Biochemist: The target is a NifB/NifX family molybdenum-iron cluster-binding protein from Parasutterella: MRIAIPYEDGVVCQHFGKAPQFKIFDVQPQGVVESVVIDSEASGHEALAEFLAAQGVQAVICGGIGQGALVSLAQSGIDVLPGVTGNPDEVIEALIAGTLQPEGTGGCGCGCGGHHHEEHAGGCGCGCH

The starting antibody Fv, numbered sequentially along each chain: VH: EVQLVESGGGLVQPGGSLRLSCAASGFTSYDKFMSWVRQAPGKGLEWVSVIFLTEFINYADSVKGRFTISRHNSKNTLYLQMNSLRAEDTAVYYCARGPIILDVWGQGTTVTVSS VL: DIVMTQSPSFLSASVGDRVTITCRASQGSNILVAWYQQKPGKAPKLLIYANDYLHSGVPSRFSGSGSGTEFTLTISSLQPEDFATYYCQQDFVQNPWTFGQGTKLEIK

Here is the predicted structure of the unmutated complex.
């Protein structure tokens, strides 16, 4: 089973379509077999979905994801679990341990307040149109 | 063809137990989020539980502590163990594929909790 | 939990009518909804996901729209096979991914 998490600077990137990297986990029922961080080679949500499908990814665990990206992943047969924050390694460990809770208060809300001023460190913020 | 078939419904007394099964065919359910959704007679749909792998499990508050979702990967089968059943658990129980987009549904199995 | 409120709960219409059903989330922003159709004695079937994307095989007379906390399902020209109960579901922001109470559409 391959699971991708959008990744930037050691944390779940809160905007799937802007993620510079993905951490891909090869997961078995008893634990992580291996993991790798790969650069995103595509831009746009259709290209990213196709790229992840080509990597054998079957599920995405993310903070936030836009409508277009969700559609593209669904059309590629990739399940999406949104509303997750934190360190990707810890997220997968919680998933395996059965303690992961999707905290639906919006890891990526389109609230443009103070979040806009702090986004430059992560580069993966909520996309306000 | 992608298909889900529920079974195991029936009549049970309050406080009793029942185990529902959902057999999947045409896809490998192990690598998908799978859900249970129920519908009381004449009422709307209520999400009950979701599973991914054998470890990711979440429940609606109304069933937490009484219901247990599980799966048997080699049988491609999803289970819902229902304990301490109450009259308000009377419903048609559907299994469905997905966490947030439920694109495949089974036909449902009926659970009646009555004295 | 996010409560999804549909209006109307009941609708009577004639073949050929344009029908609009609304769904309102009690809270949240950037919500995505799915719409389901259920005929009596049958399982629900997915119509629309991610607010306005038609599921494969769904007739083009069905459409979705909306953003923020208000969402609509529209049937542009009602057909006899469209008499059913319709449910929205918020399926993105917060688990549990709750359903609206349903809108029953009957022939006038």
């Amino acid at each position: 089973m391959r699971i991708a998490i959008p990744y930037e600077d050691g944390v779940v990137c809160q905007h799937f379509g802007k993620a510079p990297q993905f951490k891909i986990f090869d997961v078995q029922p008893q634990g992580v077999v291996e993991s790798v961080v790969i650069d995103s080679e595509a831009s746009g949500h259709e290209a990213l979905a196709e790229f992840l499908a080509a990597q054998g990814v079957q599920a995405v665990i993310c903070g936030g994801i836009g409508q277009g990206a969700l559609v593209s992943l669904a059309q590629s047969g990739i399940d999406v679990l949104p509303g997750v924050t934190g360190n990707p390694d810890e997220v997968i460990e919680a998933l395996i341990a059965g303690t992961l809770q999707p905290e639906g208060t919006g890891g990526c809300g389109c609230g443009c307040g103070g979040h806009h001023h702090e986004e430059h460190a992560g580069g993966c913020g909520c996309g306000c149109h | 063809e992608v298909q889900l078939v529920e079974s195991g419904g029936g009549l049970v007394q309050p406080g009793g137990s029942l185990r529902l099964s959902c057999a999947a065919s045409g896809f490998t359910s192990y690598d998908k989020f799978m859900s249970w959704v129920r519908q009381a007679p004449g009422k709307g749909l209520e999400w009950v539980s979701v599973i991914f792998l054998t470890e990711f499990i979440n429940y609606a508050d109304s069933v937490k502590g009484r219901f247990t979702i599980s799966r048997h990967n080699s049988k491609n089968t999803l289970y819902l163990q229902m304990n301490s059943l109450r009259a308000e658990d009377t419903a048609v129980y559907y299994c469905a594929r997905g966490p947030i987009i439920l694109d495949v549904w089974g036909q449902g199995t009926t659970v009646t909790v009555s004295s | 939990d996010i409560v999804m409120t549909q209006s109307p709960s009941f609708l009577s219409a004639s073949v050929g009518d344009r029908v609009t059903i609304t769904c309102r989330a009690s809270q949240g922003s950037n919500i995505l909804v799915a719409w389901y159709q259920q005929k009596p004695g049958k399982a629900p079937k997915l119509l629309i996901y991610a607010n306005d994307y038609l599921h494969s095989g769904v007739p083009s007379r069905f459409s979705g729209s909306g953003s923020g906390t208000e969402f609509t399902l529209t049937i542009s020209s009602l057909q006899p096979e469209d008499f059913a109960t319709y449910y929205c579901q918020q399926d993105f922001v917060q688990n549990p991914w709750t359903f609206g109470q349903g809108t029953k559409l009957e022939i006038k």

Structural biologist: Every structure and outcome here is a model's prediction, with nothing measured in a lab.

Biochemist: Should I expect heavy-chain D31L with light-chain F92M to boost binding?

Structural biologist: No, expect about the same. L31 still lies against target M1 and Q58 but cannot make the aspartate's hydrogen bond to Q58. F92 rests on target G64, I65 and P82, whereas M92 only grazes I65. The pose moves, and the model seems to tolerate these losses. We keep the starting sequence as the working design.

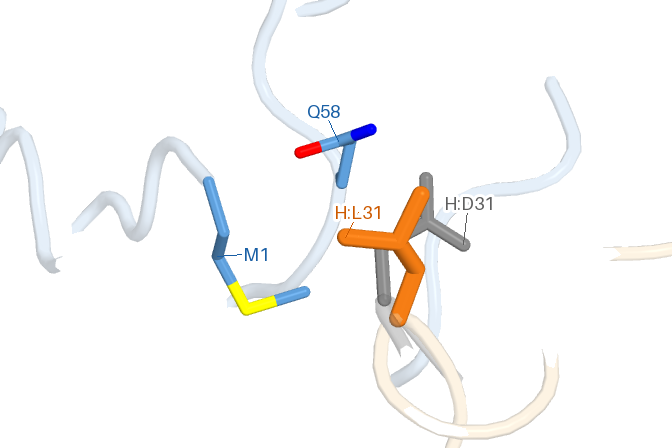
Heavy-chain D31L beside target M1 and Q58, with the old side chain gray, the new one orange and target residues blue. The close-ups each come from a single predicted structure, whose polar contacts are dashed; the text follows the consensus of the predictions, so the two can differ.

Biochemist: Does heavy-chain T54K strengthen binding?

Structural biologist: No, predicted binding stays about level. T54, in CDR-H2, just brushes target P29, and the lysine finds no lasting partner, so little is lost or gained.

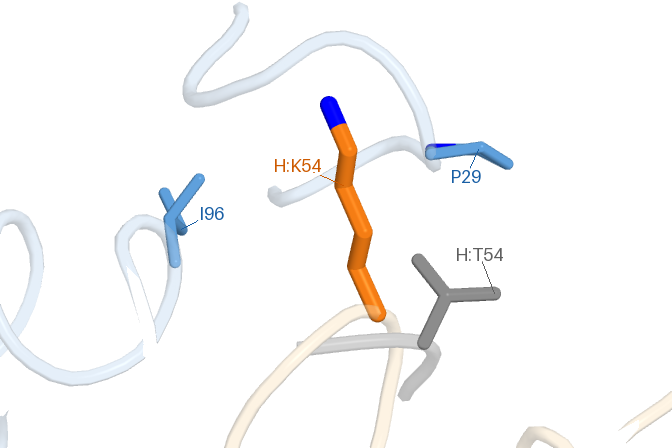
Heavy-chain T54K with target P29 and I96.

Biochemist: Is it correct that heavy-chain F33S outperforms the working design?

Structural biologist: No, it is predicted to underperform. F33, in CDR-H1, lies against target D79 and L81 while its backbone hydrogen-bonds to D79. With serine, the model cannot place the antibody reliably. Serine has the same backbone, so the ring is probably what secures this spot.

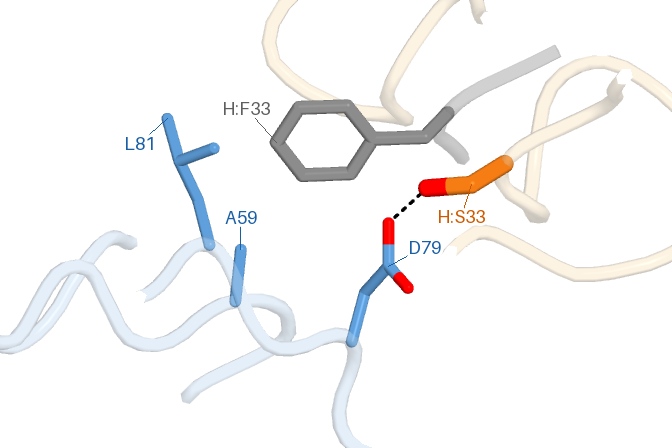
Heavy-chain F33S with target A59, D79 and L81.

Biochemist: Briefly: light-chain N30G plus F92P, and binding?

Structural biologist: No real effect is predicted. Position 30 has no stable contact either way. Proline gives up F92's contacts with target G64, I65 and P82, and heavy-chain L53 leaves target L95. Again, F92 looks dispensable in this pose.

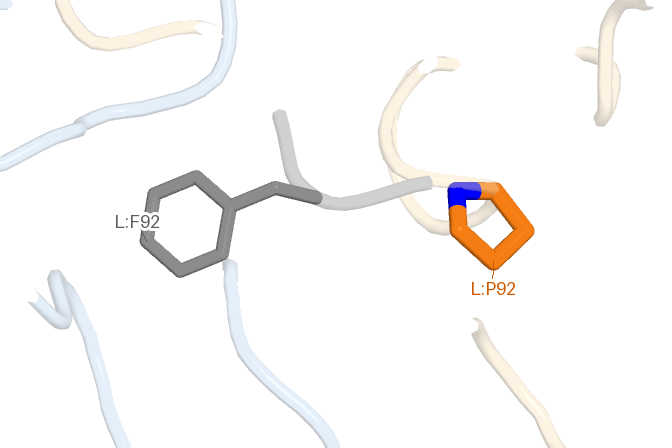
Light-chain F92P, with the old binder laid onto the new pose and no target residue near enough to draw.

Biochemist: Would ordering heavy-chain T54F with light-chain I31F give me a better binder?

Structural biologist: Yes, a better one by prediction. Where threonine only skimmed target P29, F54 covers V27, Q28 and P29. Light-chain F31 reaches target G106, where isoleucine had no regular partner. As the pose adjusts, light-chain N30 and Q94 meet target C108 and P102, while heavy-chain F52 leaves I3 and L95. The added nonpolar contact plausibly helps, though neither swap can claim it alone. Both enter the working design.

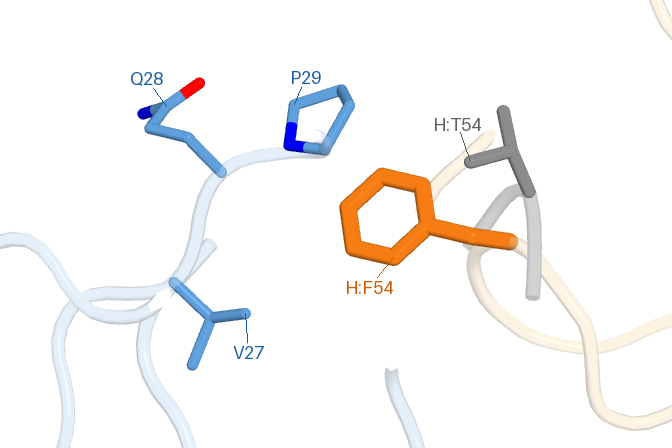
Heavy-chain T54F with target V27, Q28 and P29.

Biochemist: Should I expect heavy-chain F56L to boost binding?

Structural biologist: Yes, a boost is likely. F56 sits on target L81 and P102, whereas leucine settles against L95, G98 and L100. The antibody repositions, bringing heavy-chain F52 onto target L81 and F54 onto M1 and L95. I infer that the smaller, branched side chain lets CDR-H2 fit this hydrophobic surface better. L56 joins the working design.

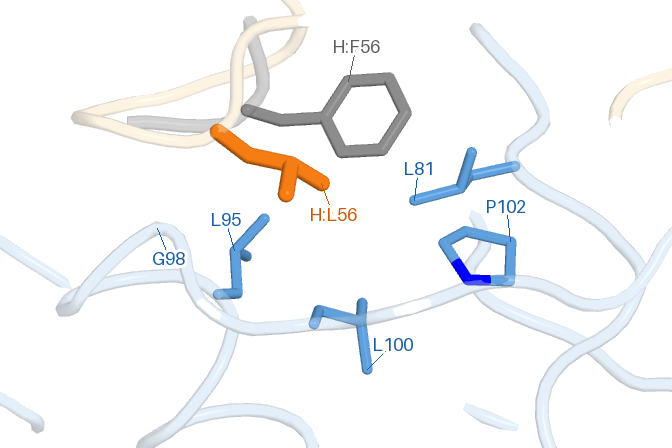
Heavy-chain F56L with target L81, L95, G98, L100 and P102.

Biochemist: Does heavy-chain F52M with light-chain Y53N strengthen binding?

Structural biologist: No, modelled binding gets much weaker. M52 retains the contact with target L81. In CDR-L2, Y53 spans Q67 and V71 on a target helix, but asparagine keeps only V71. The pose also moves. Each swap removes an aromatic ring, and either loss could be responsible.

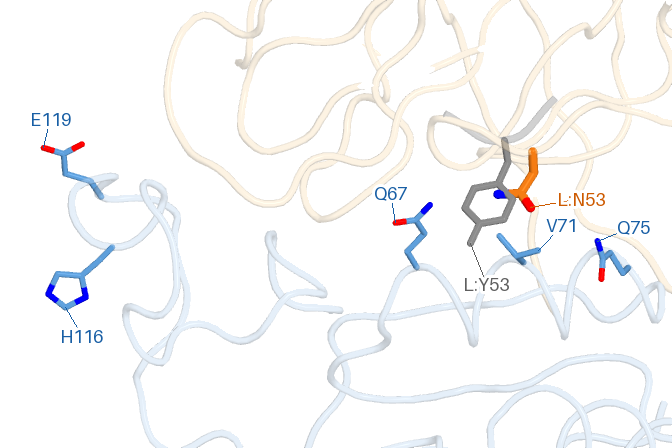
Light-chain Y53N with target Q67, V71, Q75, H116 and E119.

Biochemist: Is it fair to say light-chain Y53L with F92Q beats the working design?

Structural biologist: No, it falls far behind in the prediction. Y53 lies on target Q67 and V71, and F92 by now on G104 and T105. The variant has no dependable pose. Earlier F92 swaps were tolerated, which casts suspicion on losing the tyrosine, but those were made in a different pose.

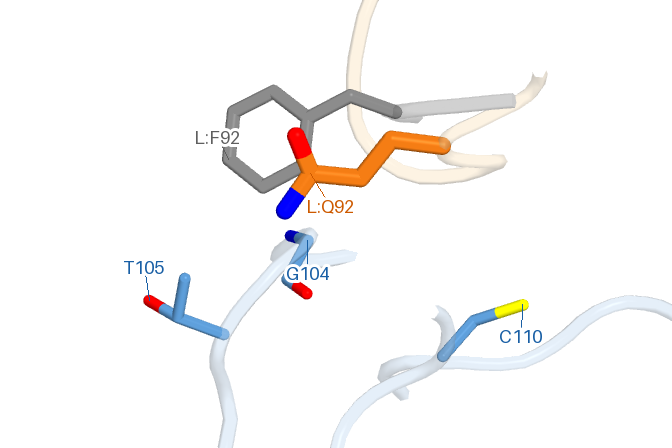
Light-chain F92Q, with the variant laid onto the earlier design's pose beside target G104, T105 and C110.

Biochemist: Briefly: heavy-chain K32R and binding?

Structural biologist: It is predicted to impair it severely. K32 makes a salt bridge with target D79 and a hydrogen bond to the G77 backbone. Arginine keeps only the salt bridge, and in the altered pose heavy-chain F33 loses target V80 and F52 loses L81. Charge alone seems insufficient here; lysine's compact tip probably suits both partners at once.

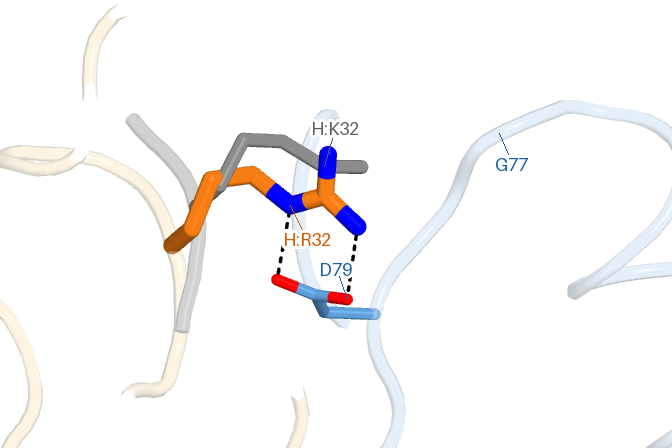
Heavy-chain K32R with target G77 and D79.

Biochemist: Would ordering light-chain Q94G get me a better binder?

Structural biologist: No, a much worse one is expected. Q94, in CDR-L3, leans on target E103 and G104. Glycine trades that for a backbone-to-backbone hydrogen bond with G104, and the antibody shifts, taking heavy-chain L56 off target G98. Glycine may loosen the loop, but the contacts don't fully explain so large a drop.

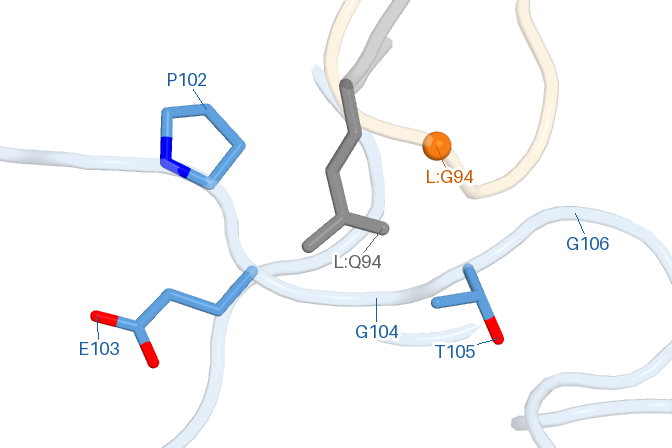
Light-chain Q94G with target P102, E103, G104, T105 and G106.

Biochemist: Should I expect a boost from heavy-chain L56W with light-chain L32W?

Structural biologist: No, expect a decline. W56 keeps leucine's partners, adds target L81 and P102, and hydrogen-bonds to the L100 backbone. W32 spreads from target Q67 to I65, G66, L70, G106 and G107. Yet heavy-chain F33, F52 and F54 come off target V80, L81 and M1, respectively. The added bulk may gain local contact at the expense of the overall fit.

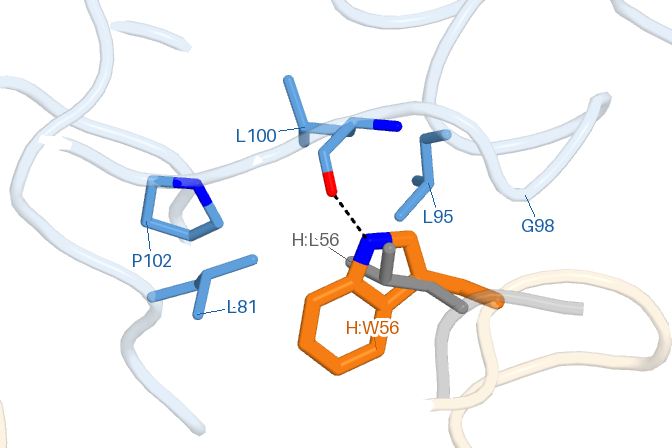
Heavy-chain L56W with target L81, L95, G98, L100 and P102.

Biochemist: Does heavy-chain F33G with light-chain Y49K strengthen binding?

Structural biologist: No, it is predicted to be far weaker. F33 covers target D79, V80 and L81, while the framework residue Y49 touches V71 and hydrogen-bonds to Q75. Without both rings, the model finds no convincing placement. That agrees with F33S, though Y49K's share is unknown.

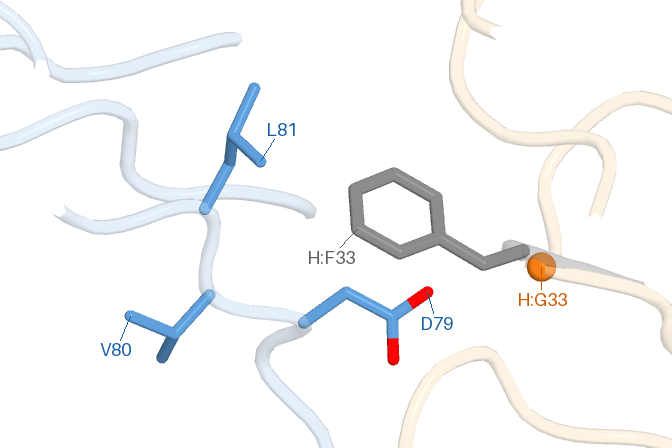
Heavy-chain F33G with target D79, V80 and L81.

Biochemist: Is it correct that light-chain S29V with N30D outperforms the working design?

Structural biologist: No, the model has it underperforming. Neither CDR-L1 position holds a consistent target contact before or after, so direct contacts don't explain it. The pose does move, again separating heavy-chain F33, F52 and F54 from target V80, L81 and M1.

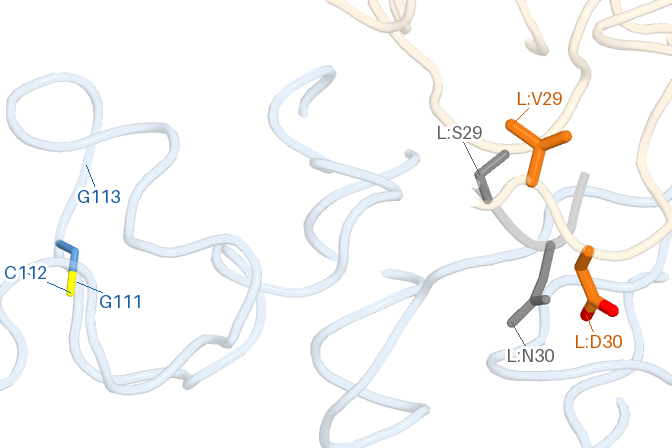
Light-chain N30D and S29V with target G111, C112 and G113.

Biochemist: Briefly: heavy-chain E55R and binding?

Structural biologist: The prediction is that it impairs it. E55 only skims target L95 through G98. Arginine lies against I96 and G98 and hydrogen-bonds to the I96 backbone, but those same three heavy-chain contacts with V80, L81 and M1 disappear. The new bond apparently doesn't repay the shift in pose.

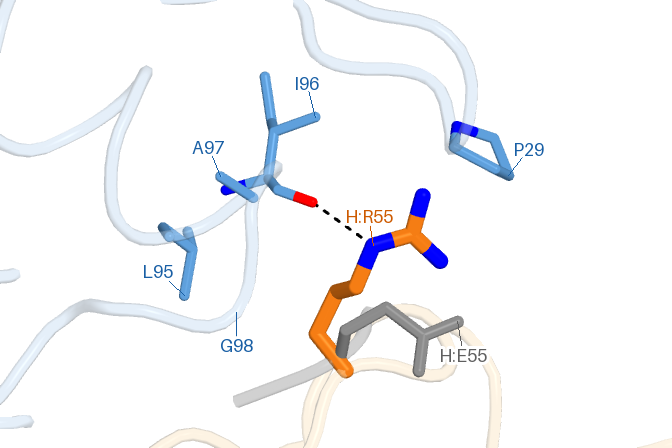
Heavy-chain E55R with target P29, L95, I96, A97 and G98.

Biochemist: Would heavy-chain I100Y with light-chain L32K be a better binder to order?

Structural biologist: No, a far worse one, as modelled. In CDR-H3, I100 has no firm contact in the working design, and tyrosine adds a hydrogen bond to the target V80 backbone. Light-chain K32 touches target Q67, as leucine does. A charge near the target's nonpolar I65 and L70 could be costly, but the contacts don't settle the cause.

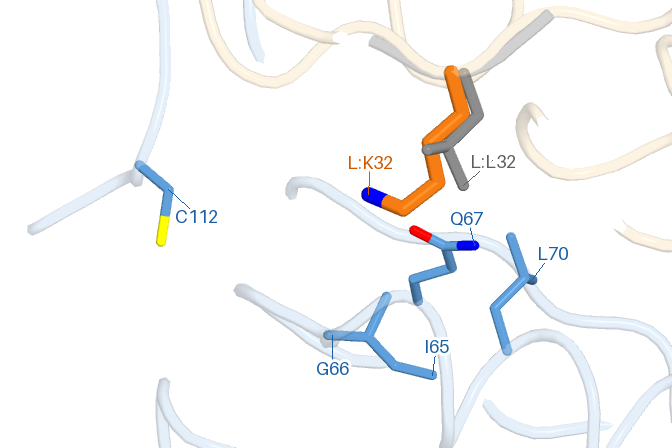
Light-chain L32K with target I65, G66, Q67, L70 and C112.

Biochemist: Should I expect heavy-chain Y30G with F52Y to boost binding?

Structural biologist: Yes, a gain is likely. Position 30 hardly touches target M1 either way, and Y52 rests on target L81 just as phenylalanine does. The pose shifts and light-chain F92 leaves target G104. These contacts don't account for the gain or show which swap supplies it. Both go into the working design.

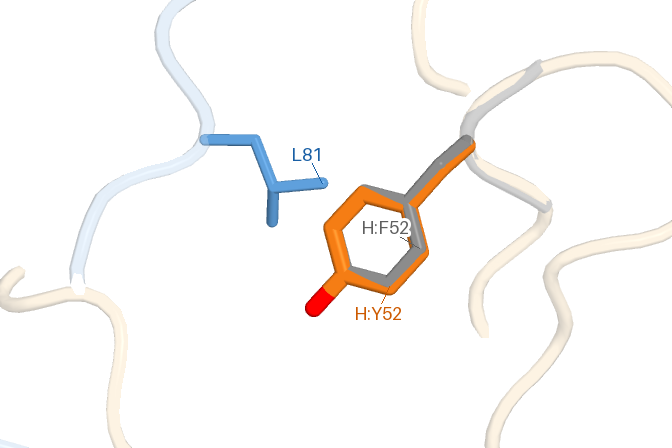
Heavy-chain F52Y with target L81.

Biochemist: Which design comes out best overall?

Structural biologist: That one, with heavy-chain Y30G, F52Y, T54F and F56L plus light-chain I31F. It is predicted to bind far better than the start, and the model is confident in its interface: VH: EVQLVESGGGLVQPGGSLRLSCAASGFTSGDKFMSWVRQAPGKGLEWVSVIYLFELINYADSVKGRFTISRHNSKNTLYLQMNSLRAEDTAVYYCARGPIILDVWGQGTTVTVSS VL: DIVMTQSPSFLSASVGDRVTITCRASQGSNFLVAWYQQKPGKAPKLLIYANDYLHSGVPSRFSGSGSGTEFTLTISSLQPEDFATYYCQQDFVQNPWTFGQGTKLEIK

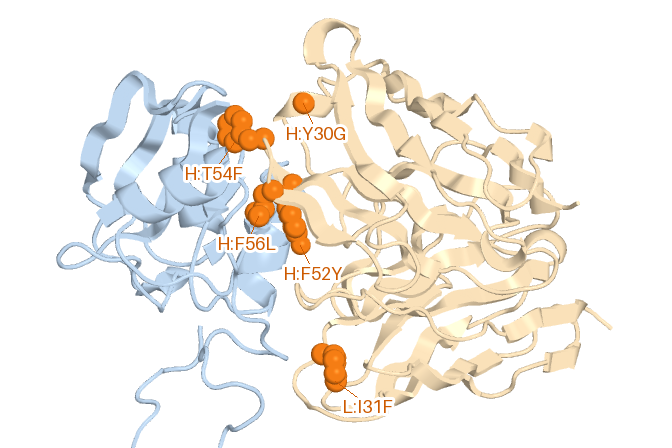
The whole final complex, with the target pale blue, the binder pale orange and side chains that differ from the start as orange spheres.

Biochemist: So what does this target want from a binder?

Structural biologist: The predictions favor a lysine at heavy-chain 32, serving target G77 and D79, beside a phenylalanine at 33 over D79, V80 and L81. They also favor a hydrophobic CDR-H2: an aromatic at 52 on target L81, L53 on M1, I3 and L95, F54 reaching from M1 and V27–P29 to L95 and I96, and a modestly sized leucine at 56 against L95, G98 and L100.

On the target helix bearing Q67, V71 and Q75, the favored designs keep light-chain L32, Y49 and Y53, although those were only changed alongside other swaps. Light-chain D52 and the A50 backbone also hydrogen-bond to target Q67.

The predictions argue against shrinking heavy-chain F33, arginine at heavy-chain 32 or 55, and glycine at light-chain 94. Be wary, too, of paired tryptophans at heavy-chain 56 and light-chain 32. Extra contacts at one position are a poor guide when the heavy chain slips off target M1, V80 and L81.